Biochemist: The target is a DUF7674 domain-containing protein from Xanthocytophaga, possibly just one domain of it: MKSIIPLLALWQSVPSQSEKKKEIISQSDRENIYTLIQELADQTKVFALSYHFKDVRRCFMVAEDLLQHSDIQIRSAVSNVYLYSLSTLLDENNSLSSVLRSLLLPQLRKEYYRQLQASLP

The starting design is an 80-residue minibinder: SLSEEEKLRRKYALRIFAAVKDRYQDRLADLYEQLHAAEKAGASSSEISSLKKEIAKVLKKLARMSSGDPYEQAEEMLAQ

Modelled complex:
Amino acid sequence: MKSIIPLLALWQSVPSQSEKKKEIISQSDRENIYTLIQELADQTKVFALSYHFKDVRRCFMVAEDLLQHSDIQIRSAVSNVYLYSLSTLLDENNSLSSVLRSLLLPQLRKEYYRQLQASLP
Amino acid sequence: SLSEEEKLRRKYALRIFAAVKDRYQDRLADLYEQLHAAEKAGASSSEISSLKKEIAKVLKKLARMSSGDPYEQAEEMLAQ
């Protein structure tokens, strides 16, 4: 299965607030939006487990940009697919999880802690 | 209300601020990689401590950039 991560890399190369950025997402295969976001999450986990933190940061930057500049469907996918998938690494109490949490960008960080609080008894 | 010239200057200042913040965030990720490599290689406690101090400095800088007025901070950067 070929990854659609190249479309996200193209997304990151376009300046924020550009109309092309909205066009790229709206023209992407929206029926596969959850697959795209899951692939990003999987790639982030691979980089995290190999301690390639600059690559983790690049993945976090893409997810952050999607949260800031996309419609509700895409933002929901970042919240419910991307962050949910990454929670298995982020929720732990070890040095890796501590590093990963410190690398979360502002909107991604806010959403992660919102979900964490919502899941606690 | 702000003039068009002031709006443009403010936009430029905020772009500079964002670029500087991005460089510190990239530095942070790089330092974490260096710390991991040093720990794996069995580096001295002095070397490990030095890396941790650098990480703390970057985290402190990023915290200040996140808590303050981005426009005021950008203007200070441009003044230097």
């Amino acid at each position: 299965m070929k990854s659609i991560i190249p479309l996200l890399a193209l997304w990151q190369s376009v300046p924020s607030q550009s109309e092309k950025k909205k066009e790229i997402i709206s023209q992407s295969d929206r029926e596969n939006i959850y697959t795209l976001i899951q692939e990003l999450a999987d790639q982030t986990k691979v980089f995290a487990l190999s301690y390639h933190f600059k690559d983790v940061r690049r993945c976090f930057m893409v997810a952050e940009d999607l949260l800031q500049h996309s419609d509700i469907q895409i933002r929901s996918a970042v919240s419910n697919v991307y962050l949910y998938s990454l929670s298995t690494l982020l929720d732990e109490n070890n040095s890796l999880s501590s590093v990963l949490r410190s690398l979360l960008l502002p909107q991604l960080r806010k959403e992660y802690y919102r979900q964490l609080q919502a899941s606690l008894p | 209300s702000l003039s068009e010239e002031e709006k443009l200057r403010r936009k430029y200042a905020l772009r500079i601020f964002a670029a500087v913040k991005d460089r510190y965030q990239d530095r942070l990720a790089d330092l974490y990689e260096q710390l991991h490599a040093a720990e794996k290689a069995g580096a001295s406690s002095s070397e490990i401590s030095s890396l941790k101090k650098e990480i703390a400095k970057v985290l402190k800088k990023l915290a200040r950039m996140s808590s303050g007025d981005p426009y005021e901070q950008a203007e200070e950067m441009l003044a230097q």

How does it sit on the target?

Structural biologist: The structures and outcomes here are all computed predictions, with nothing measured. The binder docks through its first helix. Its Asp22, Gln25 and Asp26 gather around target Arg57, and its Asp30 pairs with target Lys54. Binder Leu28, Ala29 and Tyr32 cover a patch that includes target Phe53, Val99 and Leu103. Further along, binder Glu33 hydrogen-bonds to the target backbone, and binder His36 rests on target Tyr51.

Biochemist: The first round gives the binder Asp26Lys, Leu28Phe, Ala29Asp and Tyr32Phe. What happens?

Structural biologist: It ranks far worse, with no reliable docking. Lysine puts a positive charge where aspartate paired with target Arg57, and binder Asp29 brings a charge against target Phe53. Either could hurt, but the four substitutions can't be separated.

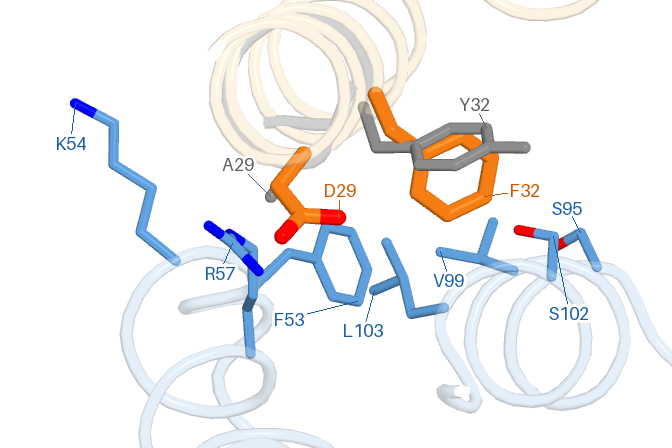
Tyr32Phe and Ala29Asp are overlaid on the earlier pose near target Phe53, Lys54 and Ser102, with old side chains gray, new ones orange and target residues blue. In every panel, a dashed line is a polar contact in that particular model; a bond that most other predictions lack is treated as absent in the text.

Biochemist: What about Gln25Leu, Asp26Glu, Tyr32Phe and Glu33Arg?

Structural biologist: That set is expected to hurt badly, and the binder's placement becomes uncertain. Binder Glu33 bonded to the backbone of target Phe53 and Lys54, probably as an acceptor, a role arginine's side chain can't fill. Phenylalanine also lacks the hydroxyl for bonding to target Ser102.

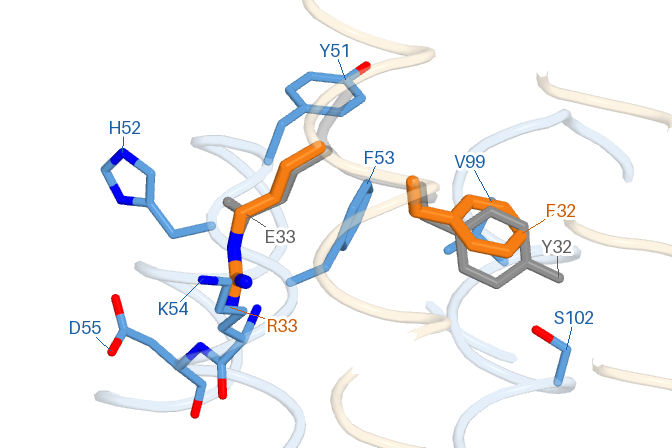
Tyr32Phe and Glu33Arg are overlaid on the earlier pose beside target His52, Phe53 and Lys54.

Biochemist: And Asp22Arg, Gln25Glu, Leu28Val and Glu33Asp?

Structural biologist: They are predicted to be very harmful, leaving no trustworthy pose. Arginine may repel target Arg57, while the shorter valine and aspartate may fall short of target Leu103 and the target backbone, respectively.

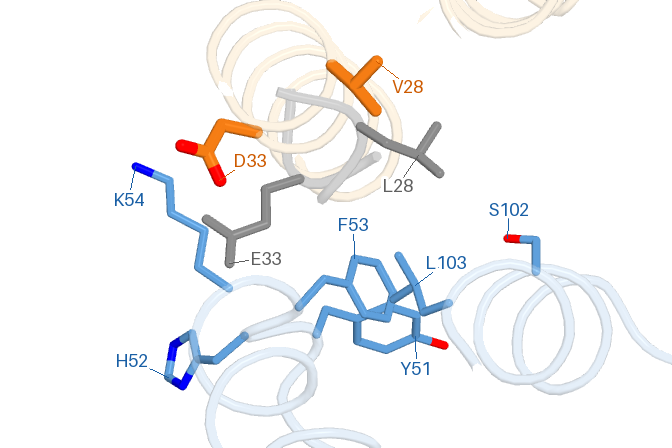
Glu33Asp and Leu28Val are overlaid on the earlier pose near target Phe53, Lys54 and Leu103.

Biochemist: How does Glu75Met fare alone?

Structural biologist: It is predicted to be harmless, ranking about the same. Neither side chain at this third-helix position keeps in contact with the target, and the starting design remains the running best.

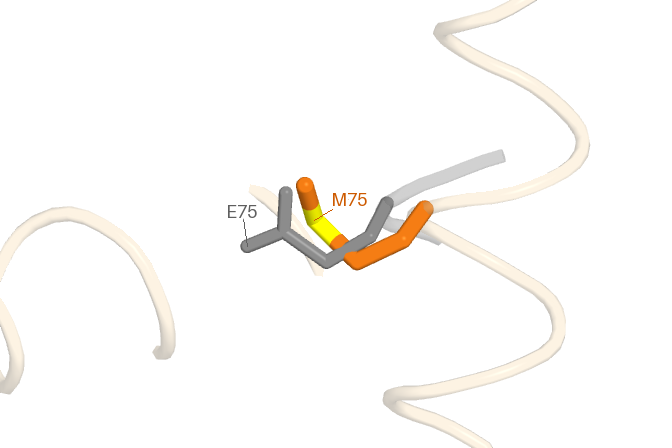
Glu75Met is shown with no target residue close enough to draw.

Biochemist: Next come Gln25Glu, Asp26Asn and Tyr32His.

Structural biologist: These rank far worse, with no dependable docking. Asparagine removes the charge behind a salt bridge to target Arg57, and histidine may be too polar for target Phe53, Val99 and Leu103, where tyrosine lay.

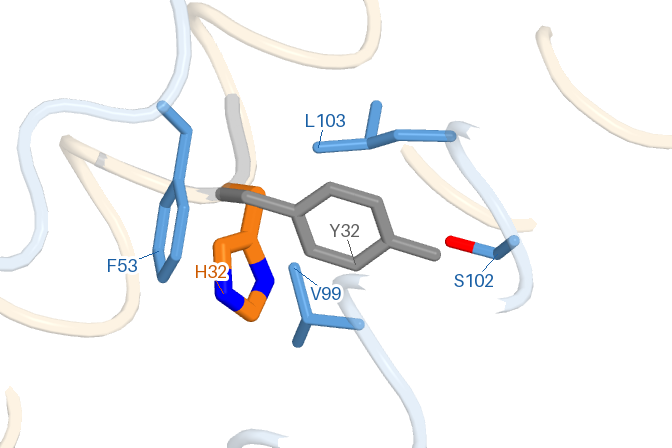
Tyr32His is overlaid on the earlier pose among target Phe53, Val99, Ser102 and Leu103.

Biochemist: What do Ala19Pro, Tyr32Ala and Ser66Asp do?

Structural biologist: Together they are predicted to stabilize the complex, and they become the running best. On the binder's second helix, Asp66 forms a salt bridge with target Arg109, where serine had no lasting contact. Binder Ala32 keeps only target Phe53 of tyrosine's partners, while binder Gln25 gains packing on target Leu103 and bonds to the backbone of target Ser102 and Leu104. Perhaps losing the ring lets the helix settle closer. Binder position 19 has no steady contact either way.

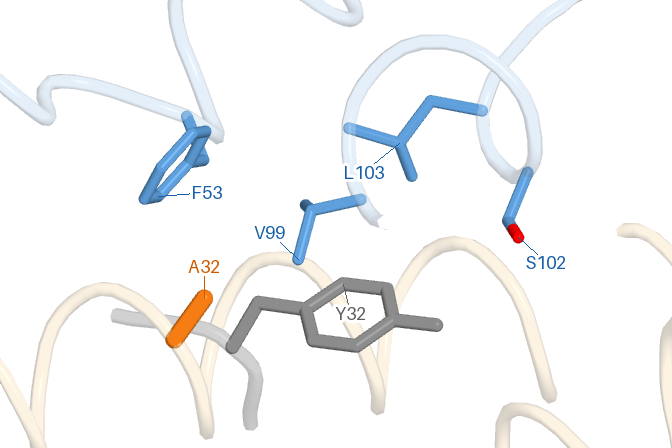
Tyr32Ala is shown with target Phe53, Val99, Ser102 and Leu103.

Biochemist: From there, what about Asp26Arg, Asp30Gln and Ala32Trp?

Structural biologist: Those are expected to hurt greatly, and no convincing pose emerges. The acids that paired with target Arg57 and Lys54 are gone, and tryptophan may crowd target Phe53 where alanine fitted.

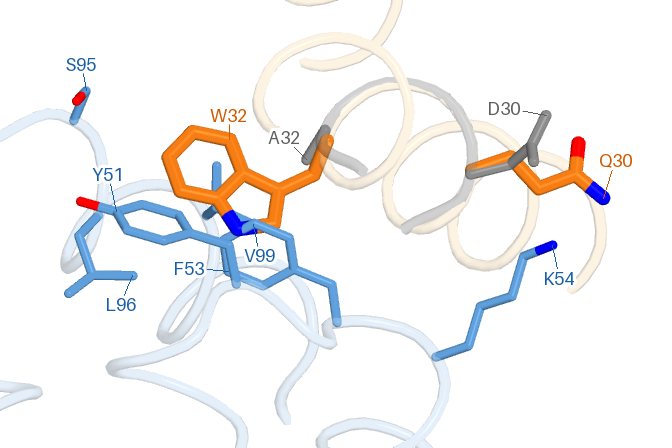
Ala32Trp and Asp30Gln are overlaid on the earlier pose near target Phe53, Lys54 and Val99.

Biochemist: And Leu59Gln, on the second helix?

Structural biologist: It ranks better and is carried forward. Leucine only grazed target Ser98 and Ser102, whereas glutamine hydrogen-bonds to both, including the backbone of Ser98. An amide plausibly suits these hydroxyls better than a hydrocarbon does. Binder Gln25 also adds a bond to the backbone of target Leu103.

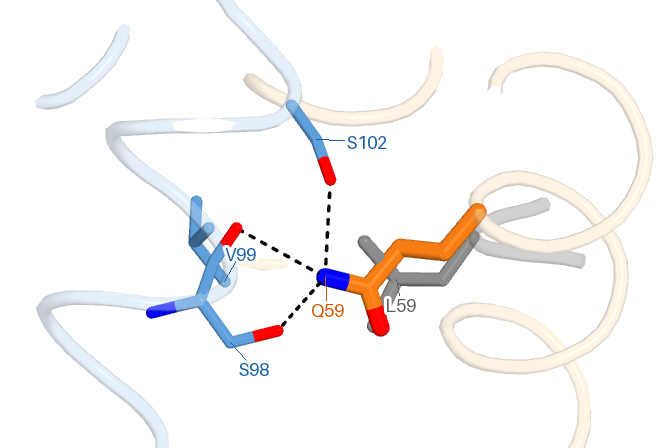
Leu59Gln is shown beside target Ser98, Val99 and Ser102.

Biochemist: The next round combines Ala29Met, Glu33Tyr and Asp66Tyr.

Structural biologist: It is predicted to destabilize the complex severely. Methionine reaches target Arg57 and Leu103, but the binder shifts, and its Asp22 loses hold of that arginine. Binder Tyr33 gives up glutamate's backbone bonds, and binder Tyr66 lies against target Pro106 and Arg109 without the salt bridge. The added packing apparently can't repay those polar losses.

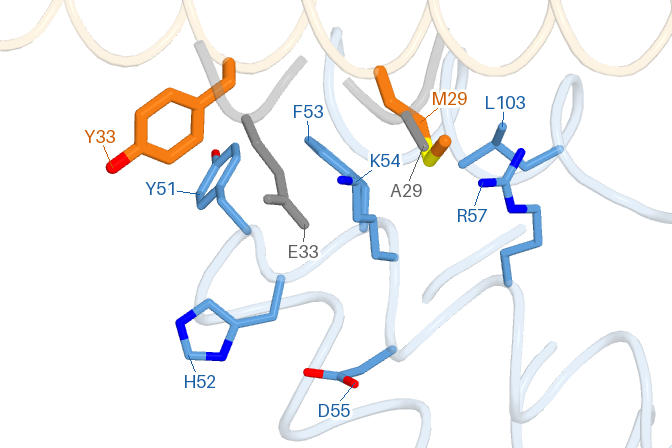
Ala29Met and Glu33Tyr are shown with target Tyr51, Phe53, Arg57 and Leu103.

Biochemist: How about Ala29Ile, Asp30Ser and Glu33Met?

Structural biologist: That variant ranks far worse and can't be placed with confidence. All three original residues touched target Lys54. Serine can't keep the salt bridge, methionine is a poor hydrogen-bond partner, and branched isoleucine may be too bulky.

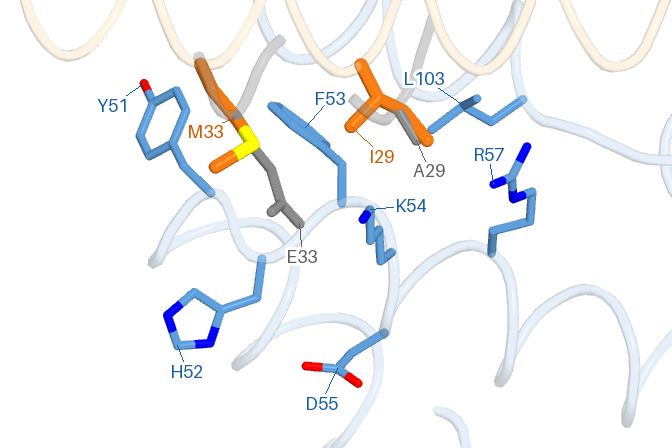
Ala29Ile and Glu33Met are shown near target His52, Phe53 and Lys54.

Biochemist: And Asp22Tyr, Ala29Glu and Ala32Gln?

Structural biologist: They are predicted to be very harmful, with the docking unresolved. A salt bridge to target Arg57 loses its acid, and two alanines against target Phe53 become larger and polar, probably a poor match for that ring.

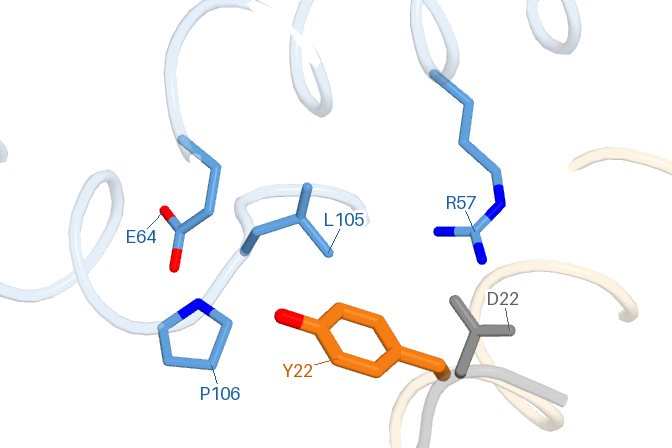
Asp22Tyr is overlaid on the earlier pose near target Arg57, Leu105 and Pro106.

Biochemist: What comes of Ala18Met, Lys21Tyr, Gln25Leu and Glu75Met?

Structural biologist: The set is expected to help, and all four join the running best. Binder Met18 and Tyr21 settle against target Pro106, where their predecessors made little or no contact. Binder Leu25 trades glutamine's hydrogen bonds for packing against target Arg57, Leu103 and Leu105, although binder Leu28 loses target Val99. Covering this nonpolar surface probably explains the gain, since binder Met75 makes no steady contact. Gln25Leu was also in a losing round, so a group's result needn't apply to each member.

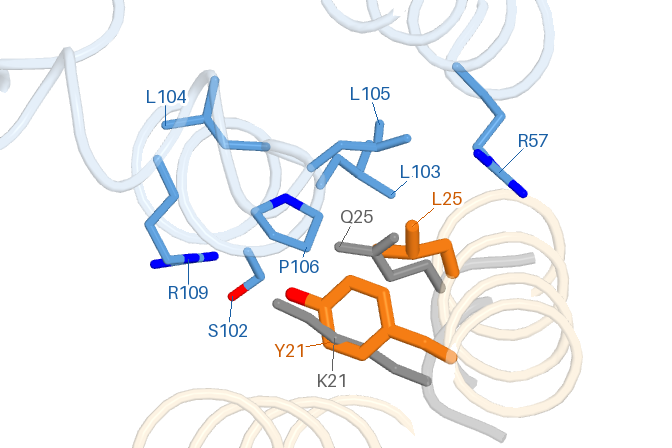
Gln25Leu and Lys21Tyr are shown with target Arg57, Leu103, Leu105 and Pro106.

Biochemist: Then Leu28Ile, Leu62Phe and Asp66Asn?

Structural biologist: They rank far worse. Isoleucine keeps leucine's contacts with target Ser102 and Leu103, and binder position 62 merely goes from brushing target Ser102 to brushing target Arg109. The clearest loss is the salt bridge to that arginine, which neutral asparagine can't make, though this round doesn't isolate it.

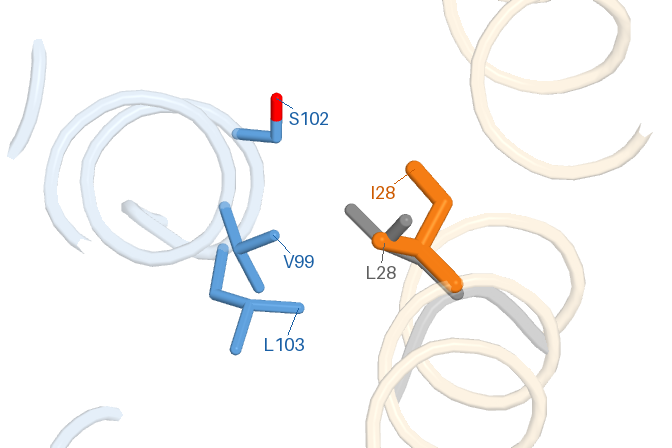
Leu28Ile is shown beside target Val99, Ser102 and Leu103.

Biochemist: What does Ala29Leu do by itself?

Structural biologist: It is predicted to destabilize the complex greatly, leaving no credible pose. Alanine's methyl nestles against target Phe53 and Lys54, apparently with little room to spare. That fits every other variant with a larger residue here.

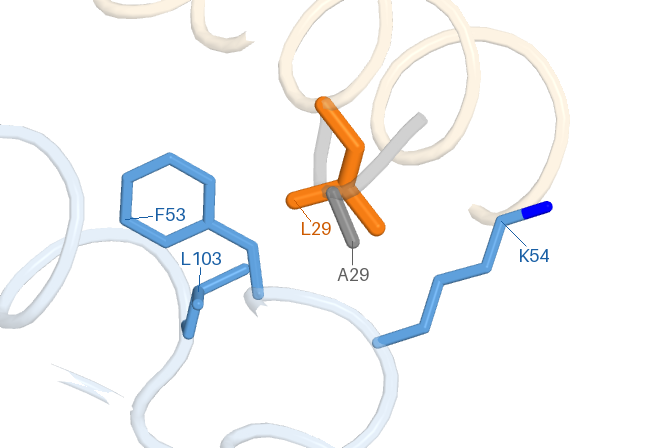
Ala29Leu is shown with target Phe53, Lys54 and Leu103.

Biochemist: And Asp22His?

Structural biologist: It ranks about level, so aspartate stays. Histidine loses the salt bridge but still hydrogen-bonds to target Arg57, suggesting that this particular charge is dispensable.

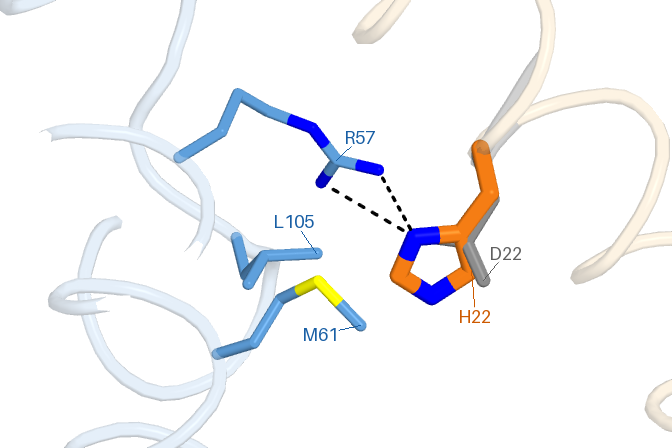
Asp22His is shown near target Arg57, Met61 and Leu105.

Biochemist: What about Ser67Ala?

Structural biologist: It is predicted to be helpful and is kept. Neither residue steadily touches the target, so contacts don't explain the gain. Alanine favors helices and might firm up the second helix beside binder Asp66.

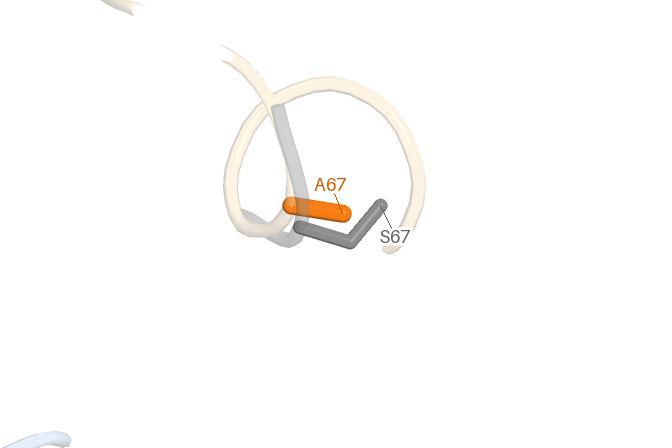
Ser67Ala is shown with no target residue near enough to draw.

Biochemist: Which design comes out on top?

Structural biologist: The one carrying Ala18Met, Ala19Pro, Lys21Tyr, Gln25Leu, Tyr32Ala, Leu59Gln, Ser66Asp, Ser67Ala and Glu75Met. It ranks far better than the start, and its interface is confidently predicted: SLSEEEKLRRKYALRIFMPVYDRYLDRLADLAEQLHAAEKAGASSSEISSLKKEIAKVQKKLARMDAGDPYEQAMEMLAQ

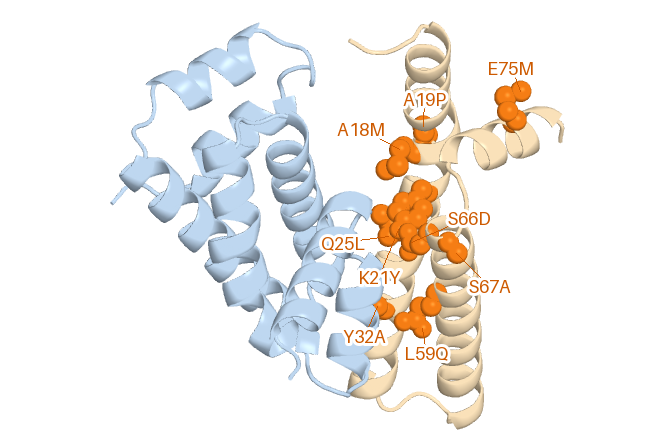
The final complex shows the target in pale blue and the binder in pale orange, with side chains that differ from the start as orange spheres.

Biochemist: So what does this target want from a binder?

Structural biologist: The predictions favor a helix with small side chains facing target Phe53: alanine at binder position 29 and, less certainly, 32. Beside these, they favor binder Leu25 and Leu28 over target Leu103, and binder Met18 and Tyr21 on target Pro106.

Around that patch, they favor acids, with binder Asp26, Asp30 and Asp66 meeting target Arg57, Lys54 and Arg109, respectively, and binder Glu33 reaching the target backbone. That evidence comes from grouped substitutions. Single substitutions support binder Gln59 against the target's serines and binder Ala67, and suggest that binder position 22 accepts histidine as well as aspartate.

Above all, the predictions argue against enlarging binder Ala29. They also disfavor placing positive charges by target Arg57, or giving up the polar contacts of binder Glu33 and Asp66.